Reshaping an antibody against a HEPN domain protein

The target is a HEPN domain-containing protein from Candidatus Melainabacteria bacterium GWF2_37_15: MEDKEILINNWLLKSDESFEDAKINIDNNRLSNAQNRVYYAVFYAVSALAQKLGFITSKHNQLRAWFNREFVKTKQVDNRYSKIYTKLFDNRHKSDYTFSFKPTKQTIQEELKEAQEFIQVIKQLIINKGEQHE

The starting antibody Fv, with heavy (HC) and light (LC) chains each numbered sequentially: VH: QVQLVESGGVVVQPGGSLRLSCAASGFDEDPFEIHWVRQAPGKGLEWVSLINGVNGFTHYSDSVKGRFTISRDNSKNSLYLQMNSLRTEDTALYYCAKENSYFVIGVTFDAWGQGTLVTVSS VL: QSVLTQPPSASGTPGQRVTISCSGSSAIFGSFSRNWYQHLPGTAPKLLIYSNKKRASGVPDRFSGSKSGTSASLAISGLQSEDEADYYCAAPEGLTHFVFGGGTKLTVL

All structures and binding outcomes here are computer predictions, not measurements.

The first candidate makes HC E33N and S101F. Glu33 forms a salt bridge with target Lys123, and Ser101 a backbone hydrogen bond to target Gln116. With both substitutions, predicted binding comes out stronger than at the start, making this the incumbent. Asn33 only grazes Gln120, while Phe101 keeps the backbone bond and lies against target Leu112, Lys113 and Gln116. That added burial may outweigh the lost salt bridge.

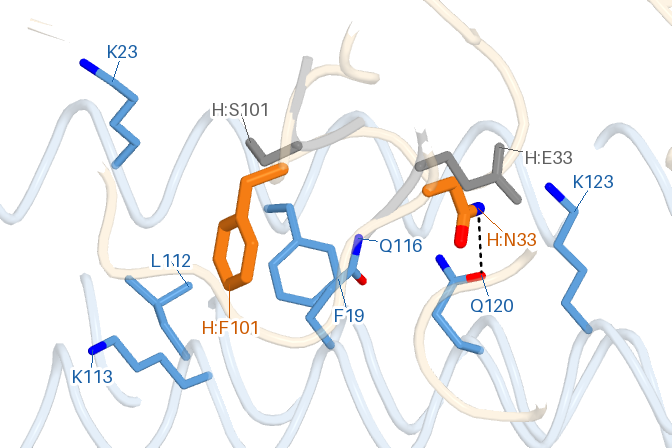
HC S101F and E33N near target Leu112, Gln116 and Lys123, with old side chains gray, new ones orange and target residues blue. The close-ups each come from a single predicted structure, whose polar contacts are dashed; the discussion ignores those that don't recur across predictions.

Next come HC V104L and LC L95M. Val104 sits against target Ile119 and Lys123, and Leu95 against target Leu12, Ile126 and Ile127. Predicted binding seems far weaker than the incumbent's. No reliable bound arrangement emerges. Both swaps stay hydrophobic, so shape may matter at one or both sites.

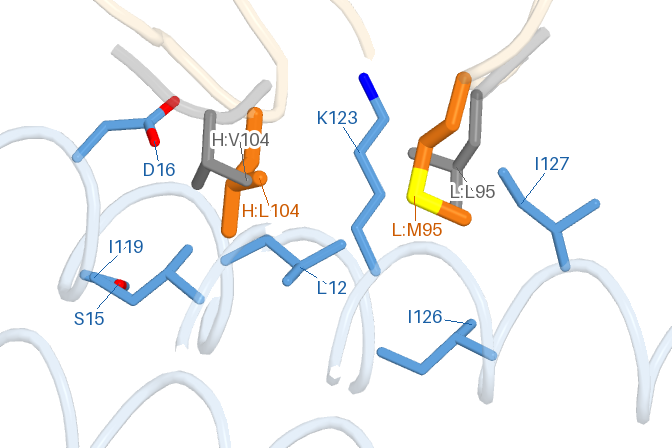
HC V104L and LC L95M near target Leu12, Ile119 and Ile127.

HC F57N and Y102L replace two rings: Phe57 rests on target Gln124, and Tyr102 on target Phe19, Lys23 and Leu112. Here's the deal with this candidate: it is predicted to bind far worse. Its position on the target is uncertain, though giving up two broad packing surfaces is a plausible cause.

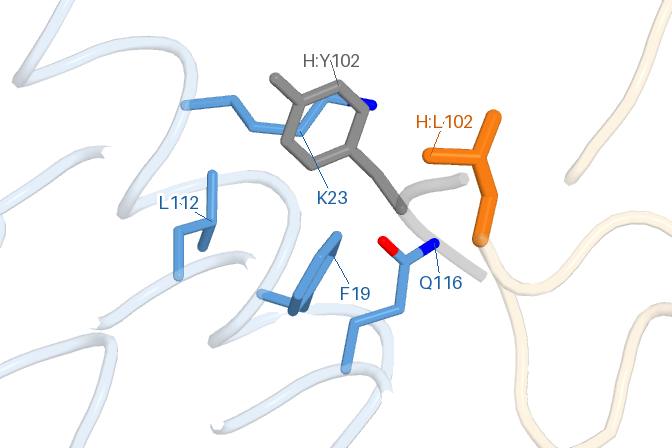
HC Y102L beside target Phe19, Lys23 and Leu112.

HC F103L comes paired with LC F32S. Phe103 lies against target Asp16 and Glu20, and Phe32 against target Asn9. Set against the incumbent, the candidate binds much more weakly in the model. Leu103 keeps the same partners, but Ser32 has no lasting contact, and HC Phe101 and Tyr102 leave target Leu112. Either ring may help brace the loops.

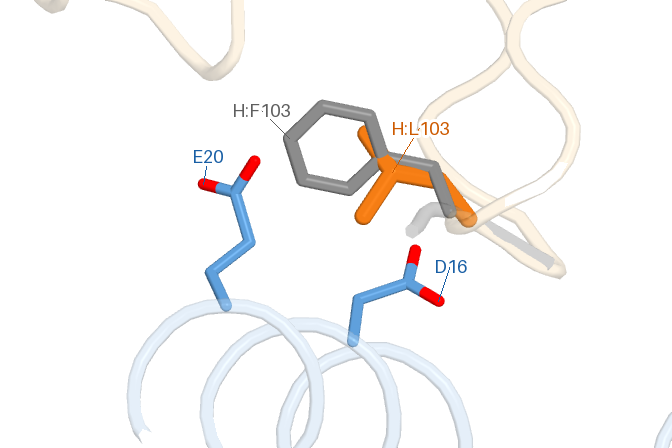
HC F103L beside target Asp16 and Glu20.

Another candidate combines HC F103G, at the same site, with I105L. Ile105 covers target Asn9, Leu12 and Leu13, and its backbone bonds to Asp16. The thing to know about this pair is that it greatly weakens the predicted interaction. Leu105 retains those contacts, but Gly103 hardly reaches Asp16, and HC Phe101 loses its bond to Gln116. Glycine may leave CDR-H3 too flexible.

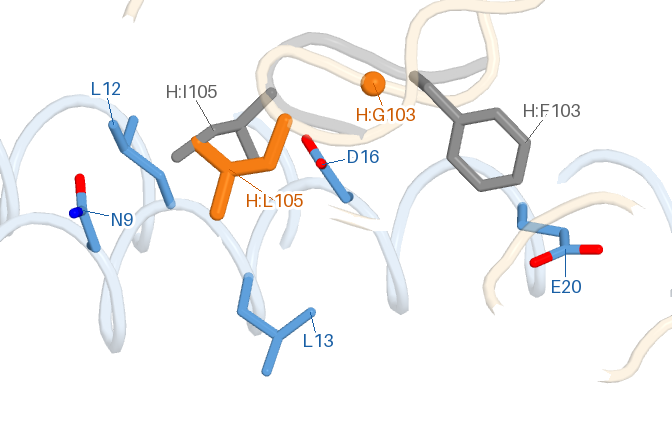
HC I105L and F103G near target Leu12, Leu13, Asp16 and Glu20.

In CDR-H2, HC V54S and F57L alter the residues lying against target Glu117 and Gln120 (Val54) and Gln124 (Phe57). For this candidate, the modelled interface binds far worse. Ser54 loses steady contact, Leu57 only brushes Gln124 and Asn128, and the antibody shifts, breaking HC Asn52's hydrogen bond to Gln120. Even this polar stretch of helix seems to favor nonpolar cover.

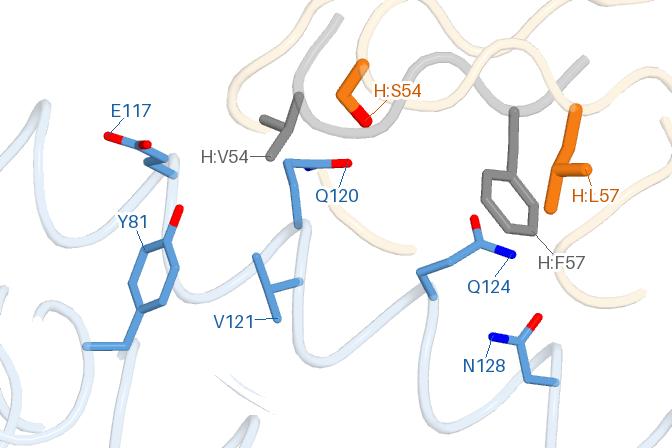
HC V54S and F57L near target Glu117, Gln120 and Gln124.

HC F101N and I105Y change the ring on target Leu112, Lys113 and Gln116 and the isoleucine on target Asn9, Leu12 and Leu13. With these, predicted binding comes out far below the incumbent's. Tyr105 keeps isoleucine's partners, while Asn101 holds only the backbone bond to Gln116. Lost packing at 101 is the visible change, though tyrosine may also fit poorly.

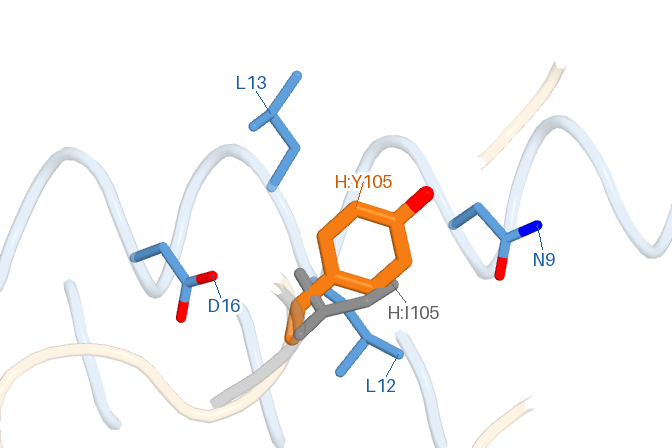
HC I105Y beside target Asn9, Leu12, Leu13 and Asp16.

HC N33R and F57R put arginines where Asn33 skims target Gln120 and Phe57 meets target Gln124. Binding strength seems far lower in the prediction, which finds no dependable placement for the antibody. Long, positive side chains near target Lys123 could bring crowding or repulsion, but no contacts confirm that.

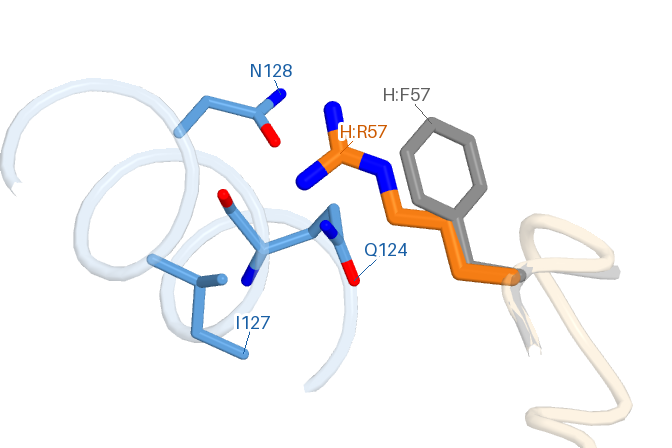
HC F57R, laid onto the incumbent's pose, near target Gln124, Ile127 and Asn128.

HC F101N returns, now with LC S31W, which replaces a serine touching target Asn9. This candidate is expected to bind the target much worse. Asn101 again lacks the ring's packing, Trp31 reaches target Met1 and Ile6 instead of Asn9, and HC Ile105 also leaves Asn9. Two setbacks sharing F101N point toward the phenylalanine's value without isolating it.

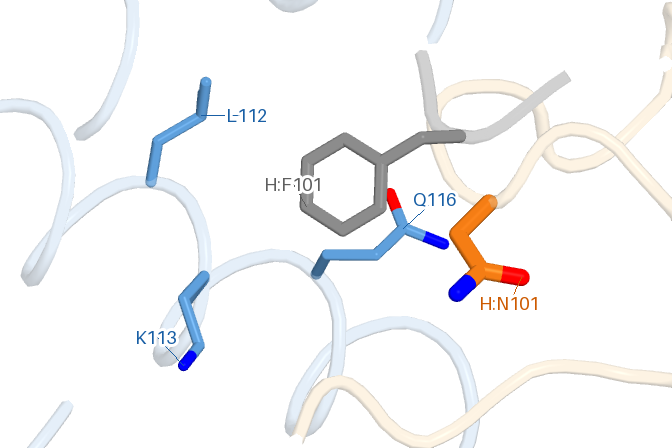
HC F101N beside target Leu112, Lys113 and Gln116.

HC D30N changes a residue with no regular target contact, while LC L95V shortens the leucine on target Leu12, Ile126 and Ile127. Compared with the incumbent, predicted binding is far weaker. Asn30 just reaches target Lys113. Val95 touches Lys123 and Ile127 but misses Leu12 and Ile126, and HC Asn52 and Val54 let go of Gln120. Leucine's shape probably fills this hydrophobic patch better.

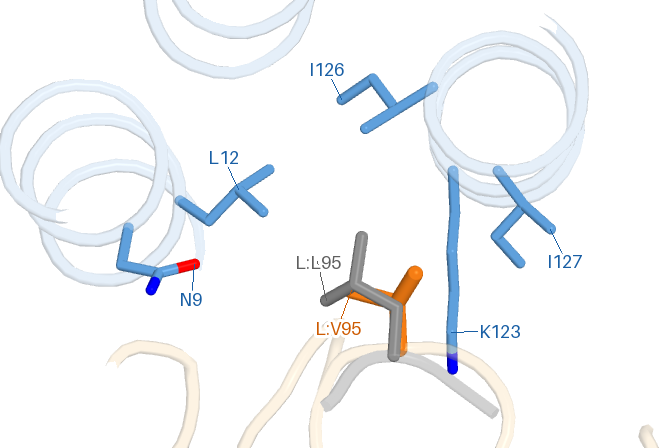
LC L95V near target Leu12, Lys123, Ile126 and Ile127.

HC F57E revisits the ring on target Gln124, alongside LC I28S at a position without stable contact. Together they weaken the predicted interaction, though less than the other candidates altering Phe57. Glu57 still lies against Gln124, Ser28 stays unengaged, and HC Phe101 slips off target Leu112. Keeping the Gln124 contact may limit the damage.

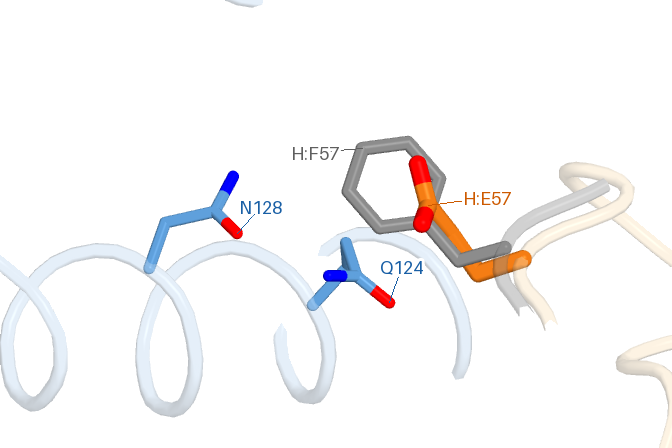
HC F57E beside target Gln124 and Asn128.

HC N33D and LC S33A alter residues that lightly touch target Gln120 and Leu13, respectively. The resulting interface is predicted to bind far worse. Neither new residue holds a contact, and HC Phe101 again leaves Leu112. Such small changes do not explain so large a drop.

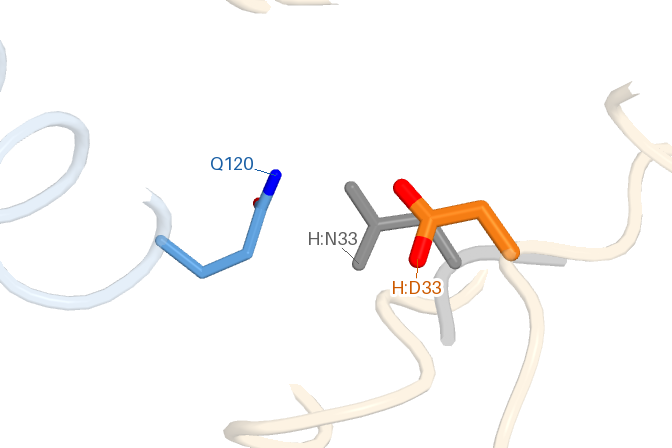
HC N33D near target Gln120.

HC D28Y, at a site making no consistent contact, is paired with LC Y50T. Tyr50, a framework residue, lies against target Glu20 and hydrogen-bonds to it. With these substitutions, computed binding comes out much weaker. Neither Tyr28 nor Thr50 engages the target, and CDR-H3 loses packing on target Leu112 and Asn9. Threonine is probably too short to reach Glu20.

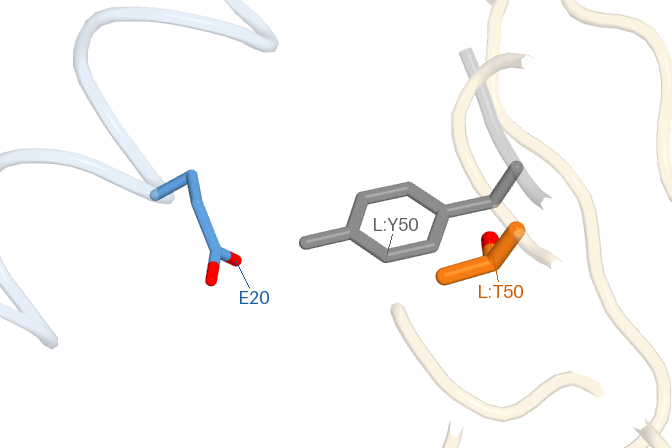
LC Y50T beside target Glu20.

HC N52M and V104F replace the asparagine bonded to target Gln120 and the valine on target Ile119 and Lys123. Predicted binding seems higher than the incumbent's, and this candidate takes over. Met52 lies along target Lys123, Gln124 and Ile127. Phe104 keeps valine's packing partners and adds target Leu12, Ser15, Asp16 and Ala45, while HC Phe101 moves from Leu112 and Gln116 toward Glu20 and Lys23. The ring seems to fill a hollow between helices, although methionine's new packing could matter as much.

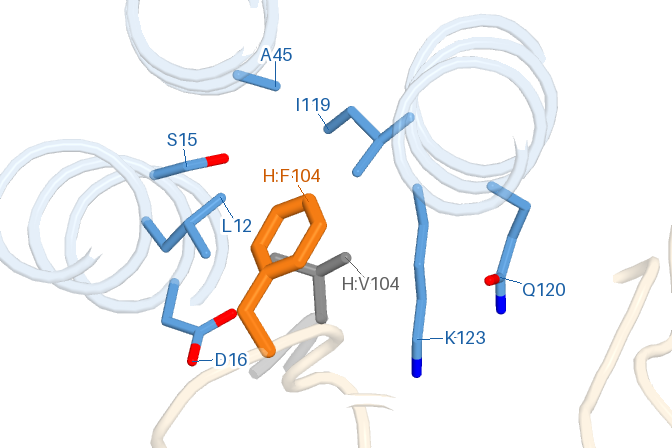
HC V104F among target Leu12, Ser15, Asp16, Ala45, Ile119 and Lys123.

HC F101E and G106A are made on this new incumbent, where Phe101 covers target Phe19, Glu20 and Lys23, and Gly106's backbone bonds to target Asp16. The candidate is predicted to bind worse. Ala106 keeps that bond, and Glu101 gains a salt bridge with Lys23 but loses Glu20. An exposed charge pair may not repay the lost ring, or alanine may strain the loop.

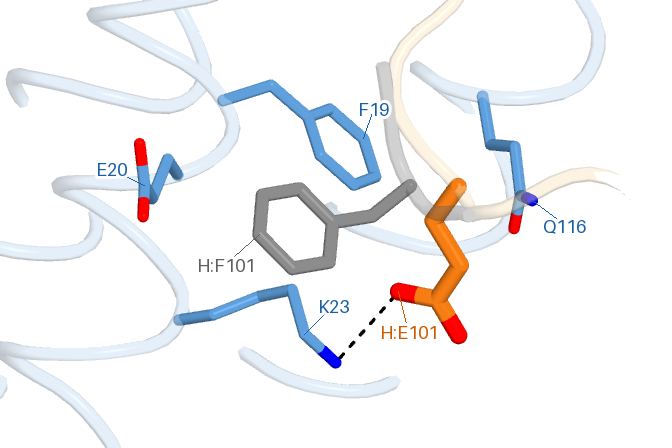
HC F101E beside target Phe19, Glu20 and Lys23.

The best design carries HC E33N, N52M, S101F and V104F, and is predicted to bind far better than the start, with a confidently modelled interface: VH: QVQLVESGGVVVQPGGSLRLSCAASGFDEDPFNIHWVRQAPGKGLEWVSLIMGVNGFTHYSDSVKGRFTISRDNSKNSLYLQMNSLRTEDTALYYCAKENFYFFIGVTFDAWGQGTLVTVSS VL: QSVLTQPPSASGTPGQRVTISCSGSSAIFGSFSRNWYQHLPGTAPKLLIYSNKKRASGVPDRFSGSKSGTSASLAISGLQSEDEADYYCAAPEGLTHFVFGGGTKLTVL

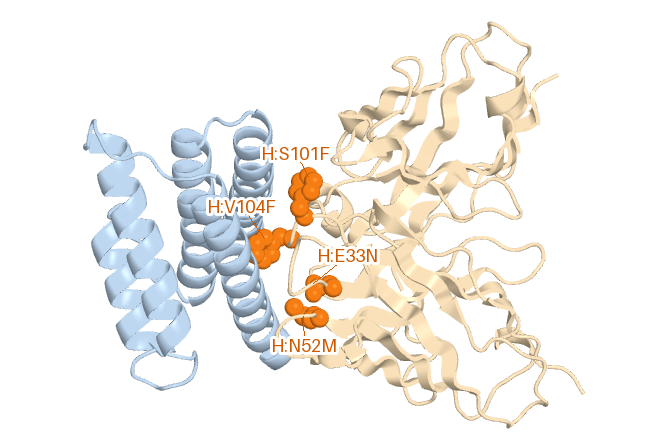
The final complex, with the target pale blue, the antibody pale orange and side chains that differ from the start as orange spheres.

The predictions favor a bulky, hydrophobic CDR-H3 laid across the target's helices. That means phenylalanines at HC 101 against target Phe19 and Lys23, at HC 103 against Phe19 and Ile119, and at HC 104 between Leu12 and Ile119. HC Tyr102 hydrogen-bonds to target Glu20, HC Ile105 covers Leu12 and Leu13, and the loop's backbone bonds to Asp16.

Around that core, they favor nonpolar side chains at HC Met52, Val54 and Phe57 along target Glu117 to Ile127, and LC Leu95 on Leu12, Ile126 and Ile127. Polar partners complete the rim: HC Asn33 for target Gln120, and LC Tyr50 and Lys54 for Glu20.

They disfavor shrinking the contacting rings or making them polar, putting charge at HC 33 or 57, and replacing LC Leu95 with methionine or valine. Because every substitution arrives with a partner, each single-position preference remains an inference.